Student: The target is a bacterial stress responsive A/B barrel domain protein: MVNHIVLLKVRANVRPEVVEGLFGELEALRDKIPGITSFTGGPYSGPEGINKGFTHGFIMRFSDAGARDVYMDHPEHEVVKVRLREVLEAGPESLVAFDFEG

The starting nanobody, numbered sequentially along its chain, is: QVQLVESGGGSVQAGGSLRLSCAASGVLSRVKYMGWFRQAPGKQREFVAAIMRKTGEIYYADSVKGRFTITRDNAKNTMYLQMDSLKPEDTAVYYCNAVAKSASWFNINYWGQGTQVTVSS

Tutor: All structures and binding effects here are computed, and none is measured.

Student: What does p.Val99Lys do in the binder's CDR3?

Tutor: It is predicted to be severely damaging. Val99 rests against the target's Glu78, and with lysine no reliable binding pose emerges. Opposite charges might seem a good match, but the site may lack room for a long side chain.

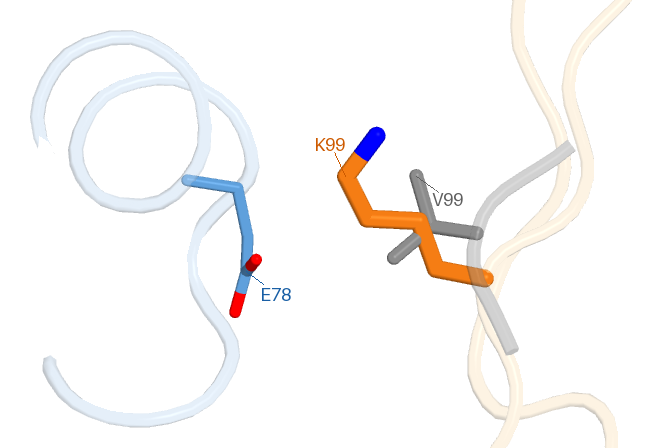
The p.Val99Lys swap beside Glu78, with the old side chain gray, the new one orange and target residues blue. The close-ups each come from a single predicted structure, whose polar contacts are dashed; only those that persist from model to model count as bonds in the text.

Student: And p.Phe106Ser, in the same loop?

Tutor: That swap is predicted to be damaging. Phe106 lies against the target's Lys81, Arg85, Leu88 and Leu95, whereas serine only grazes Arg85. The binder's neighboring Trp105 also loses its backbone hydrogen bond to the target's Lys81 and its packing against Met72 and Leu84. The ring probably steadies this stretch of loop.

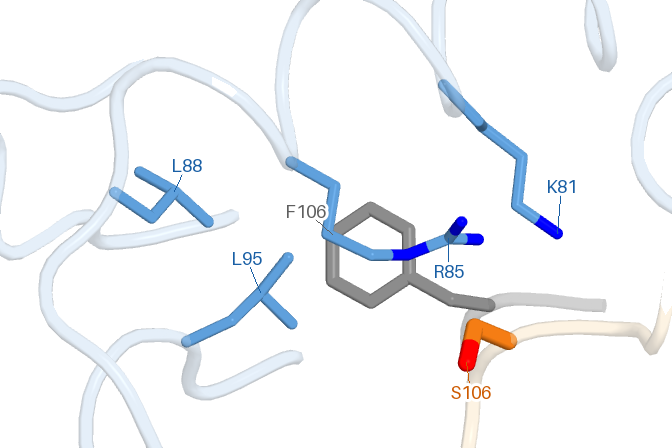
The p.Phe106Ser swap with target Lys81, Arg85, Leu88 and Leu95.

Student: What about p.Trp105Gln together with p.Phe106Lys?

Tutor: The pair is predicted to be very damaging, leaving no convincing pose. Besides its backbone bond, Trp105 packs against the target's Met72, His77, Lys81, Leu84 and Leu95. Replacing both rings with polar chains probably leaves this largely hydrophobic patch poorly covered, though the swaps' effects cannot be separated.

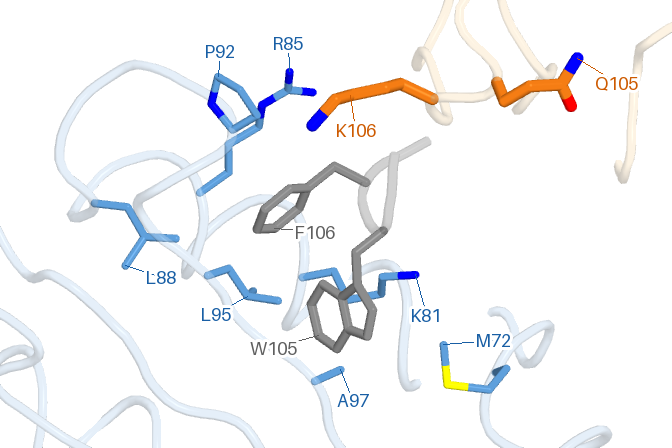
The p.Trp105Gln and p.Phe106Lys variant laid onto the earlier pose, near target Met72, Lys81, Arg85, Leu88 and Leu95.

Student: How does p.Ile58Thr in CDR2 fare?

Tutor: It is predicted to be tolerated, with essentially no change. Neither residue keeps a steady hold on the target. Elsewhere, the binder's Phe47 gains packing against the target's Val79, and Trp105 a hydrogen bond to the target's His4, without evident benefit. The starting sequence remains the best design so far.

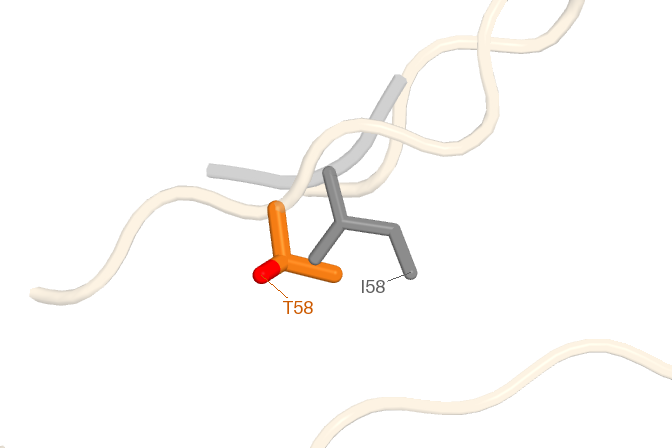
The p.Ile58Thr swap, with no target residue close enough to draw.

Student: What happens with p.Phe106Leu?

Tutor: This variant is predicted to be severely damaging, and it has no dependable pose. Leucine is hydrophobic but lacks the broad, flat face that phenylalanine offers the target's leucines and the long stems of Lys81 and Arg85. Shape therefore seems to matter, although the contacts don't explain why leucine fares worse than serine.

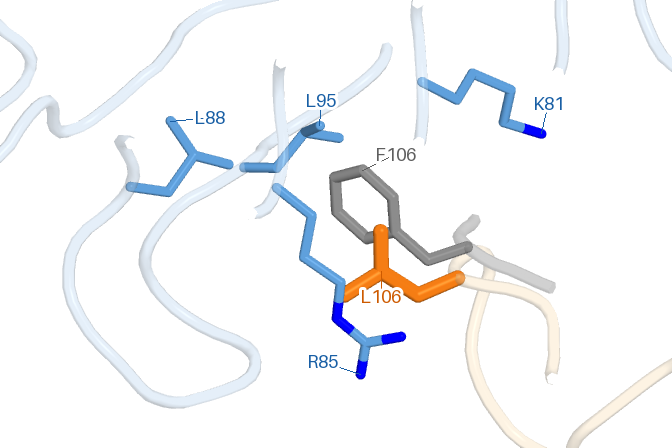
The p.Phe106Leu variant laid onto the earlier pose, with target Lys81, Arg85, Leu88 and Leu95.

Student: And p.Asn109Lys in CDR3?

Tutor: It is predicted to be highly damaging. Asn109 hydrogen-bonds to the target's Glu78, and the lysine variant finds no trustworthy pose. Its long, flexible chain may place the donor group poorly, despite the complementary charge.

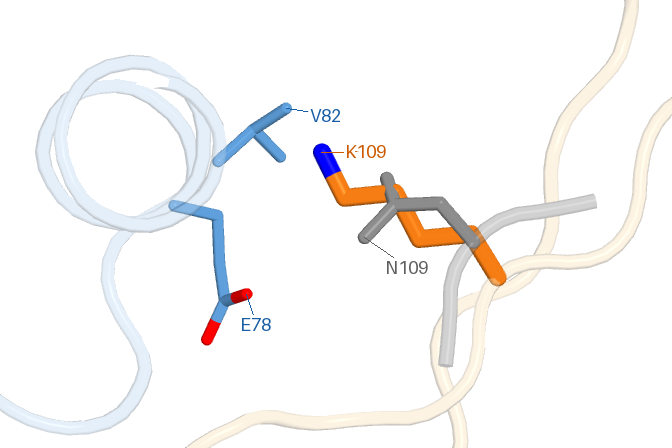
The p.Asn109Lys swap near target Glu78 and Val82.

Student: What does p.Ala50Glu do in CDR2?

Tutor: That change is predicted to be very damaging. Ala50's small methyl group sits against the target's Pro75, and with glutamate the pose becomes uncertain. A larger, charged group probably crowds the proline and may be repelled by the target's adjacent Glu76.

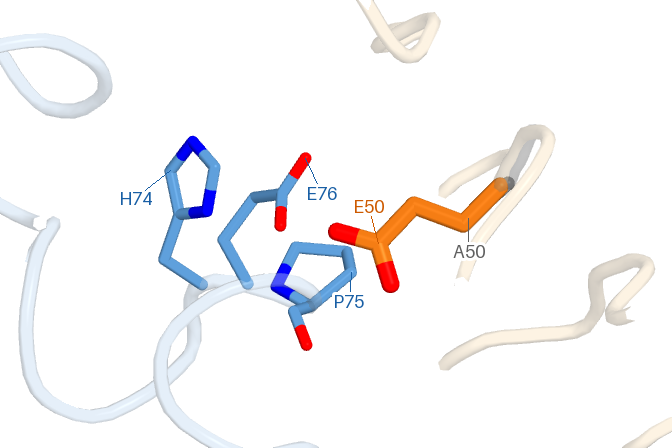
The p.Ala50Glu variant laid onto the earlier pose, with target His74, Pro75 and Glu76.

Student: How about p.Ala103Asp in CDR3?

Tutor: The swap is predicted to be tolerated, with no appreciable gain or loss, and it is not kept. Neither alanine nor aspartate makes lasting contact with the target, so the added charge probably stays in solvent.

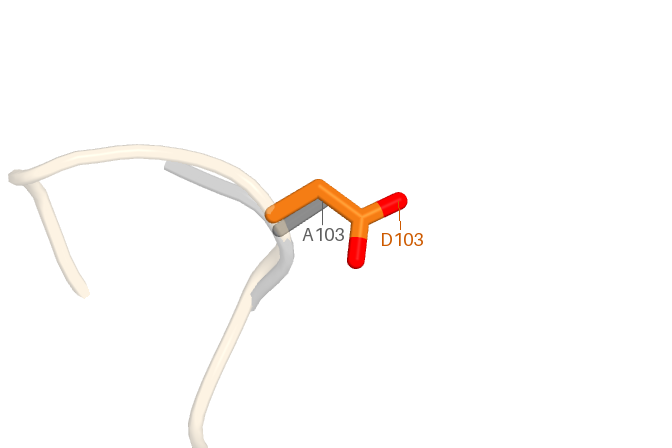
The p.Ala103Asp swap, with no target residue near enough to show.

Student: What if p.Tyr33Val in CDR1 accompanies p.Trp105Asn?

Tutor: Together they are predicted to be severely damaging. Tyr33 leans on the target's Pro75 and Glu78, while Trp105 covers the patch around Leu95. With both rings replaced by short side chains, no credible pose remains. Lost packing is a plausible cause, but either swap could be responsible.

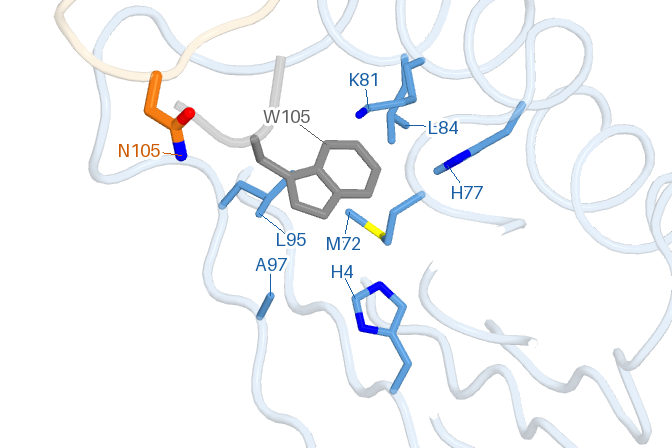
The p.Trp105Asn swap laid onto the earlier pose, with target residues including Met72, His77, Lys81, Leu84 and Leu95.

Student: And p.Tyr33Arg with p.Val99Lys?

Tutor: This combination is predicted to be very damaging. Both original residues touch the target's Glu78, and putting long, positive side chains in their place gives no reliable pose. Since p.Val99Lys does similar harm alone, we learn little about arginine at 33.

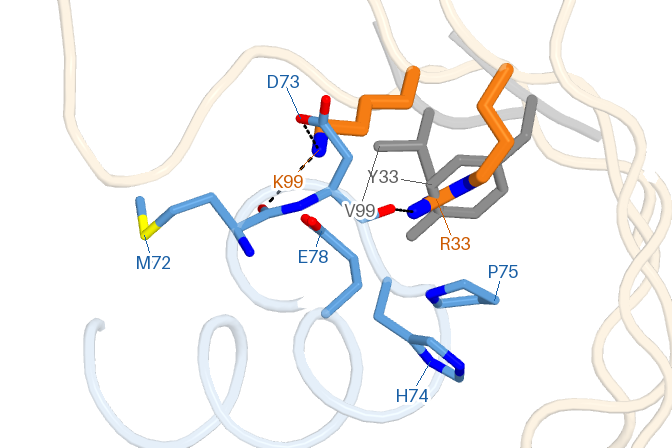
The p.Tyr33Arg and p.Val99Lys swaps near target Asp73, His74, Pro75 and Glu78.

Student: What comes of p.Asn107Leu in CDR3?

Tutor: It is predicted to be highly damaging. Asn107 both packs against and hydrogen-bonds to the target's Glu78, whereas the leucine variant has no settled pose. Leucine is similar in size, but its side chain cannot donate a hydrogen bond, which suggests that the carboxylate needs a polar partner here.

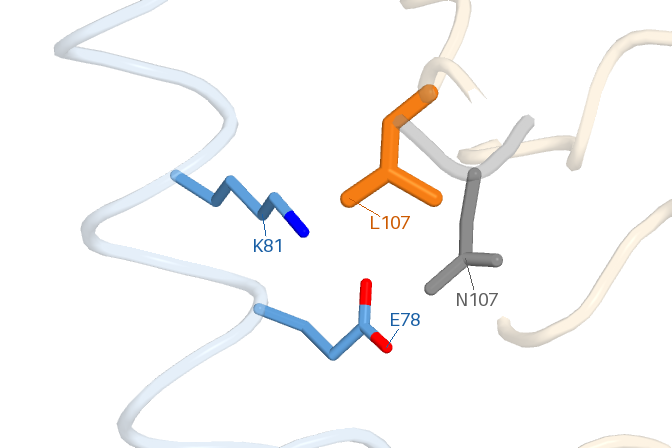
The p.Asn107Leu swap beside target Glu78 and Lys81.

Student: What about p.Phe106Asn?

Tutor: Asparagine there is predicted to be damaging. No dependable pose is found, and a small amide presumably cannot replace the ring's packing across the target's Lys81, Arg85, Leu88 and Leu95.

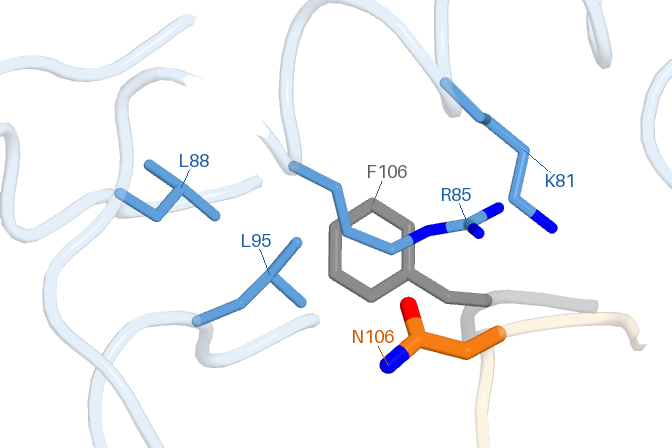
The p.Phe106Asn swap with target Lys81, Arg85, Leu88 and Leu95.

Student: How do p.Tyr33Gln and p.Phe106Trp fare together?

Tutor: They are predicted to be advantageous, and this variant becomes the best design so far. Gln33 keeps the contact with the target's Pro75 but gives up Glu78. Trp106 meets the same target residues as phenylalanine, perhaps covering them more fully with its larger ring system. Meanwhile, the binder's Lys32 stops packing against the target's Asp73, though their salt bridge persists, and Trp105 leaves the target's Met72 and Leu84. The contacts alone don't explain the gain, and neither swap can take sole credit.

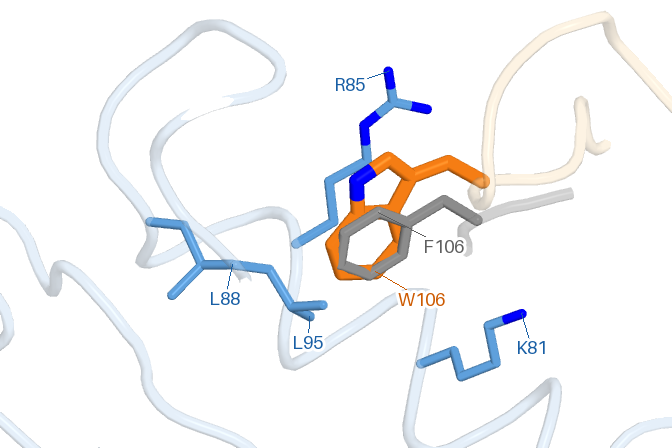
The p.Phe106Trp swap with target Lys81, Arg85, Leu88 and Leu95.

Student: On that background, what does p.Trp105Ile do?

Tutor: It is predicted to be advantageous and joins the best design so far. Isoleucine retains the backbone hydrogen bond to the target's Lys81 and the contact with Leu95, while the packing against Lys81 goes. No new contact accounts for the improvement. Possibly a compact hydrophobic residue fits more comfortably beside the bulky Trp106.

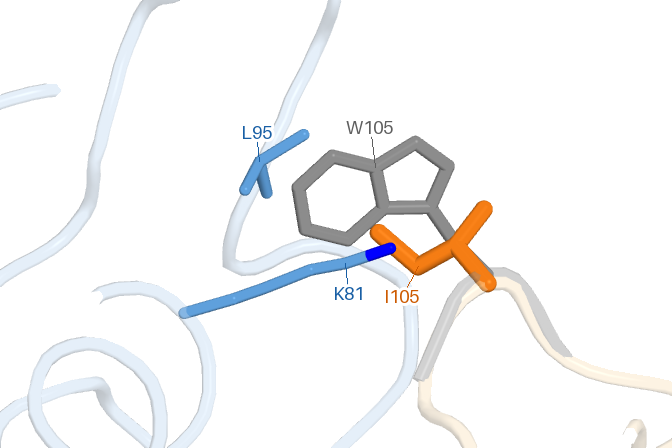
The p.Trp105Ile swap beside target Lys81 and Leu95.

Student: And p.Lys32Tyr in CDR1 with p.Trp106Val?

Tutor: Against the best design so far, these are predicted to be severely damaging, with no convincing pose. Tyrosine cannot reproduce Lys32's salt bridge to the target's Asp73, and valine offers far less surface than tryptophan to the patch around Leu88. Either loss could matter, although the result agrees with the other non-aromatic swaps at 106.

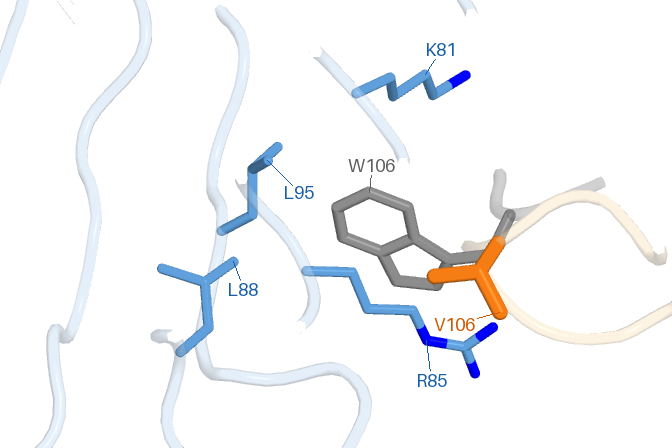
The p.Trp106Val swap laid onto the earlier pose, with target Lys81, Arg85, Leu88 and Leu95.

Student: What happens with p.Val99Tyr?

Tutor: Tyrosine is predicted to be very damaging. Valine's contact with the target's Glu78 gives way to an unreliable pose. Lysine and tyrosine differ chemically, but both are much larger than valine, so crowding is a likely shared explanation.

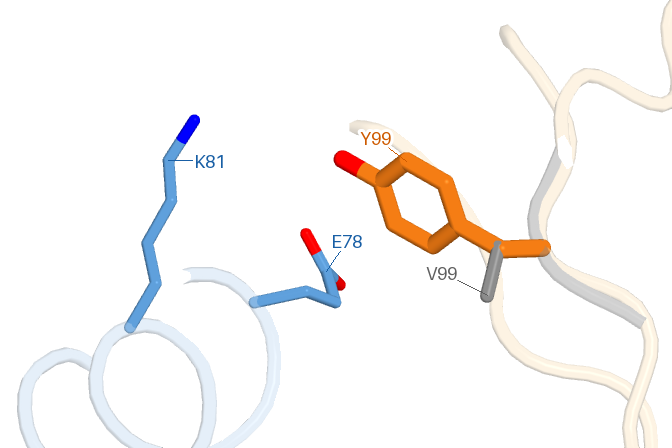
The p.Val99Tyr variant laid onto the earlier pose, with target Glu78 and Lys81.

Student: What does p.Asn109His do?

Tutor: This swap is predicted to be advantageous, and it is carried forward. Histidine preserves the hydrogen bond to the target's Glu78 and adds packing against Glu78 and Val82. Unlike lysine, it holds its donor on a compact, rigid ring, which probably lets it bond and pack at once.

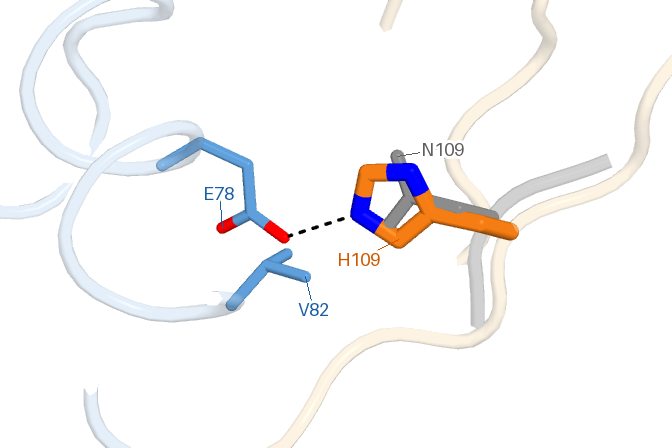
The p.Asn109His swap beside target Glu78 and Val82.

Student: Which design is best overall?

Tutor: The one carrying p.Tyr33Gln, p.Trp105Ile, p.Phe106Trp and p.Asn109His. It is predicted to bind far better than the start, with a confidently modelled interface. Its sequence is: QVQLVESGGGSVQAGGSLRLSCAASGVLSRVKQMGWFRQAPGKQREFVAAIMRKTGEIYYADSVKGRFTITRDNAKNTMYLQMDSLKPEDTAVYYCNAVAKSASIWNIHYWGQGTQVTVSS

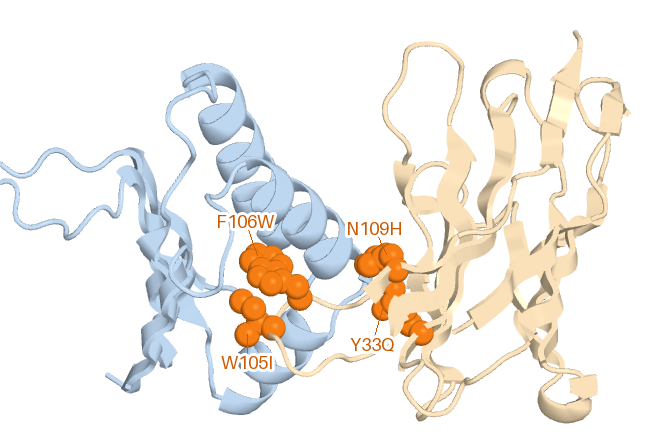
The whole final complex, with the target pale blue, the binder pale orange and the changed side chains as orange spheres.

Student: What does this target want from a binder?

Tutor: The predictions favor a binder fitted along the largely helical stretch from Asp73 to Arg85. At one end, the binder's Lys32 pairs with the target's Asp73, while Gln33, Phe47, a small Ala50, Met52 and Tyr59 surround the target's Pro75. The framework's Phe37 and Phe47 cover the target's Val79, and its Arg45 makes a backbone hydrogen bond with the target's Arg83.

Around the target's Glu78, they favor compact hydrogen-bond donors, the binder's Asn107 and His109, with a small side chain such as valine at 99. Over the target's Lys81, Arg85, Leu88 and Leu95, they favor a large aromatic at binder position 106. Beside tryptophan there, isoleucine is preferred at 105, keeping the backbone bond to Lys81.

The changes to avoid, on these predictions, are non-aromatic residues at binder position 106, bulk at 99, glutamate at 50, loss of the donor at 107, and lysine at 99 or 109, however inviting the charge of the target's Glu78 looks.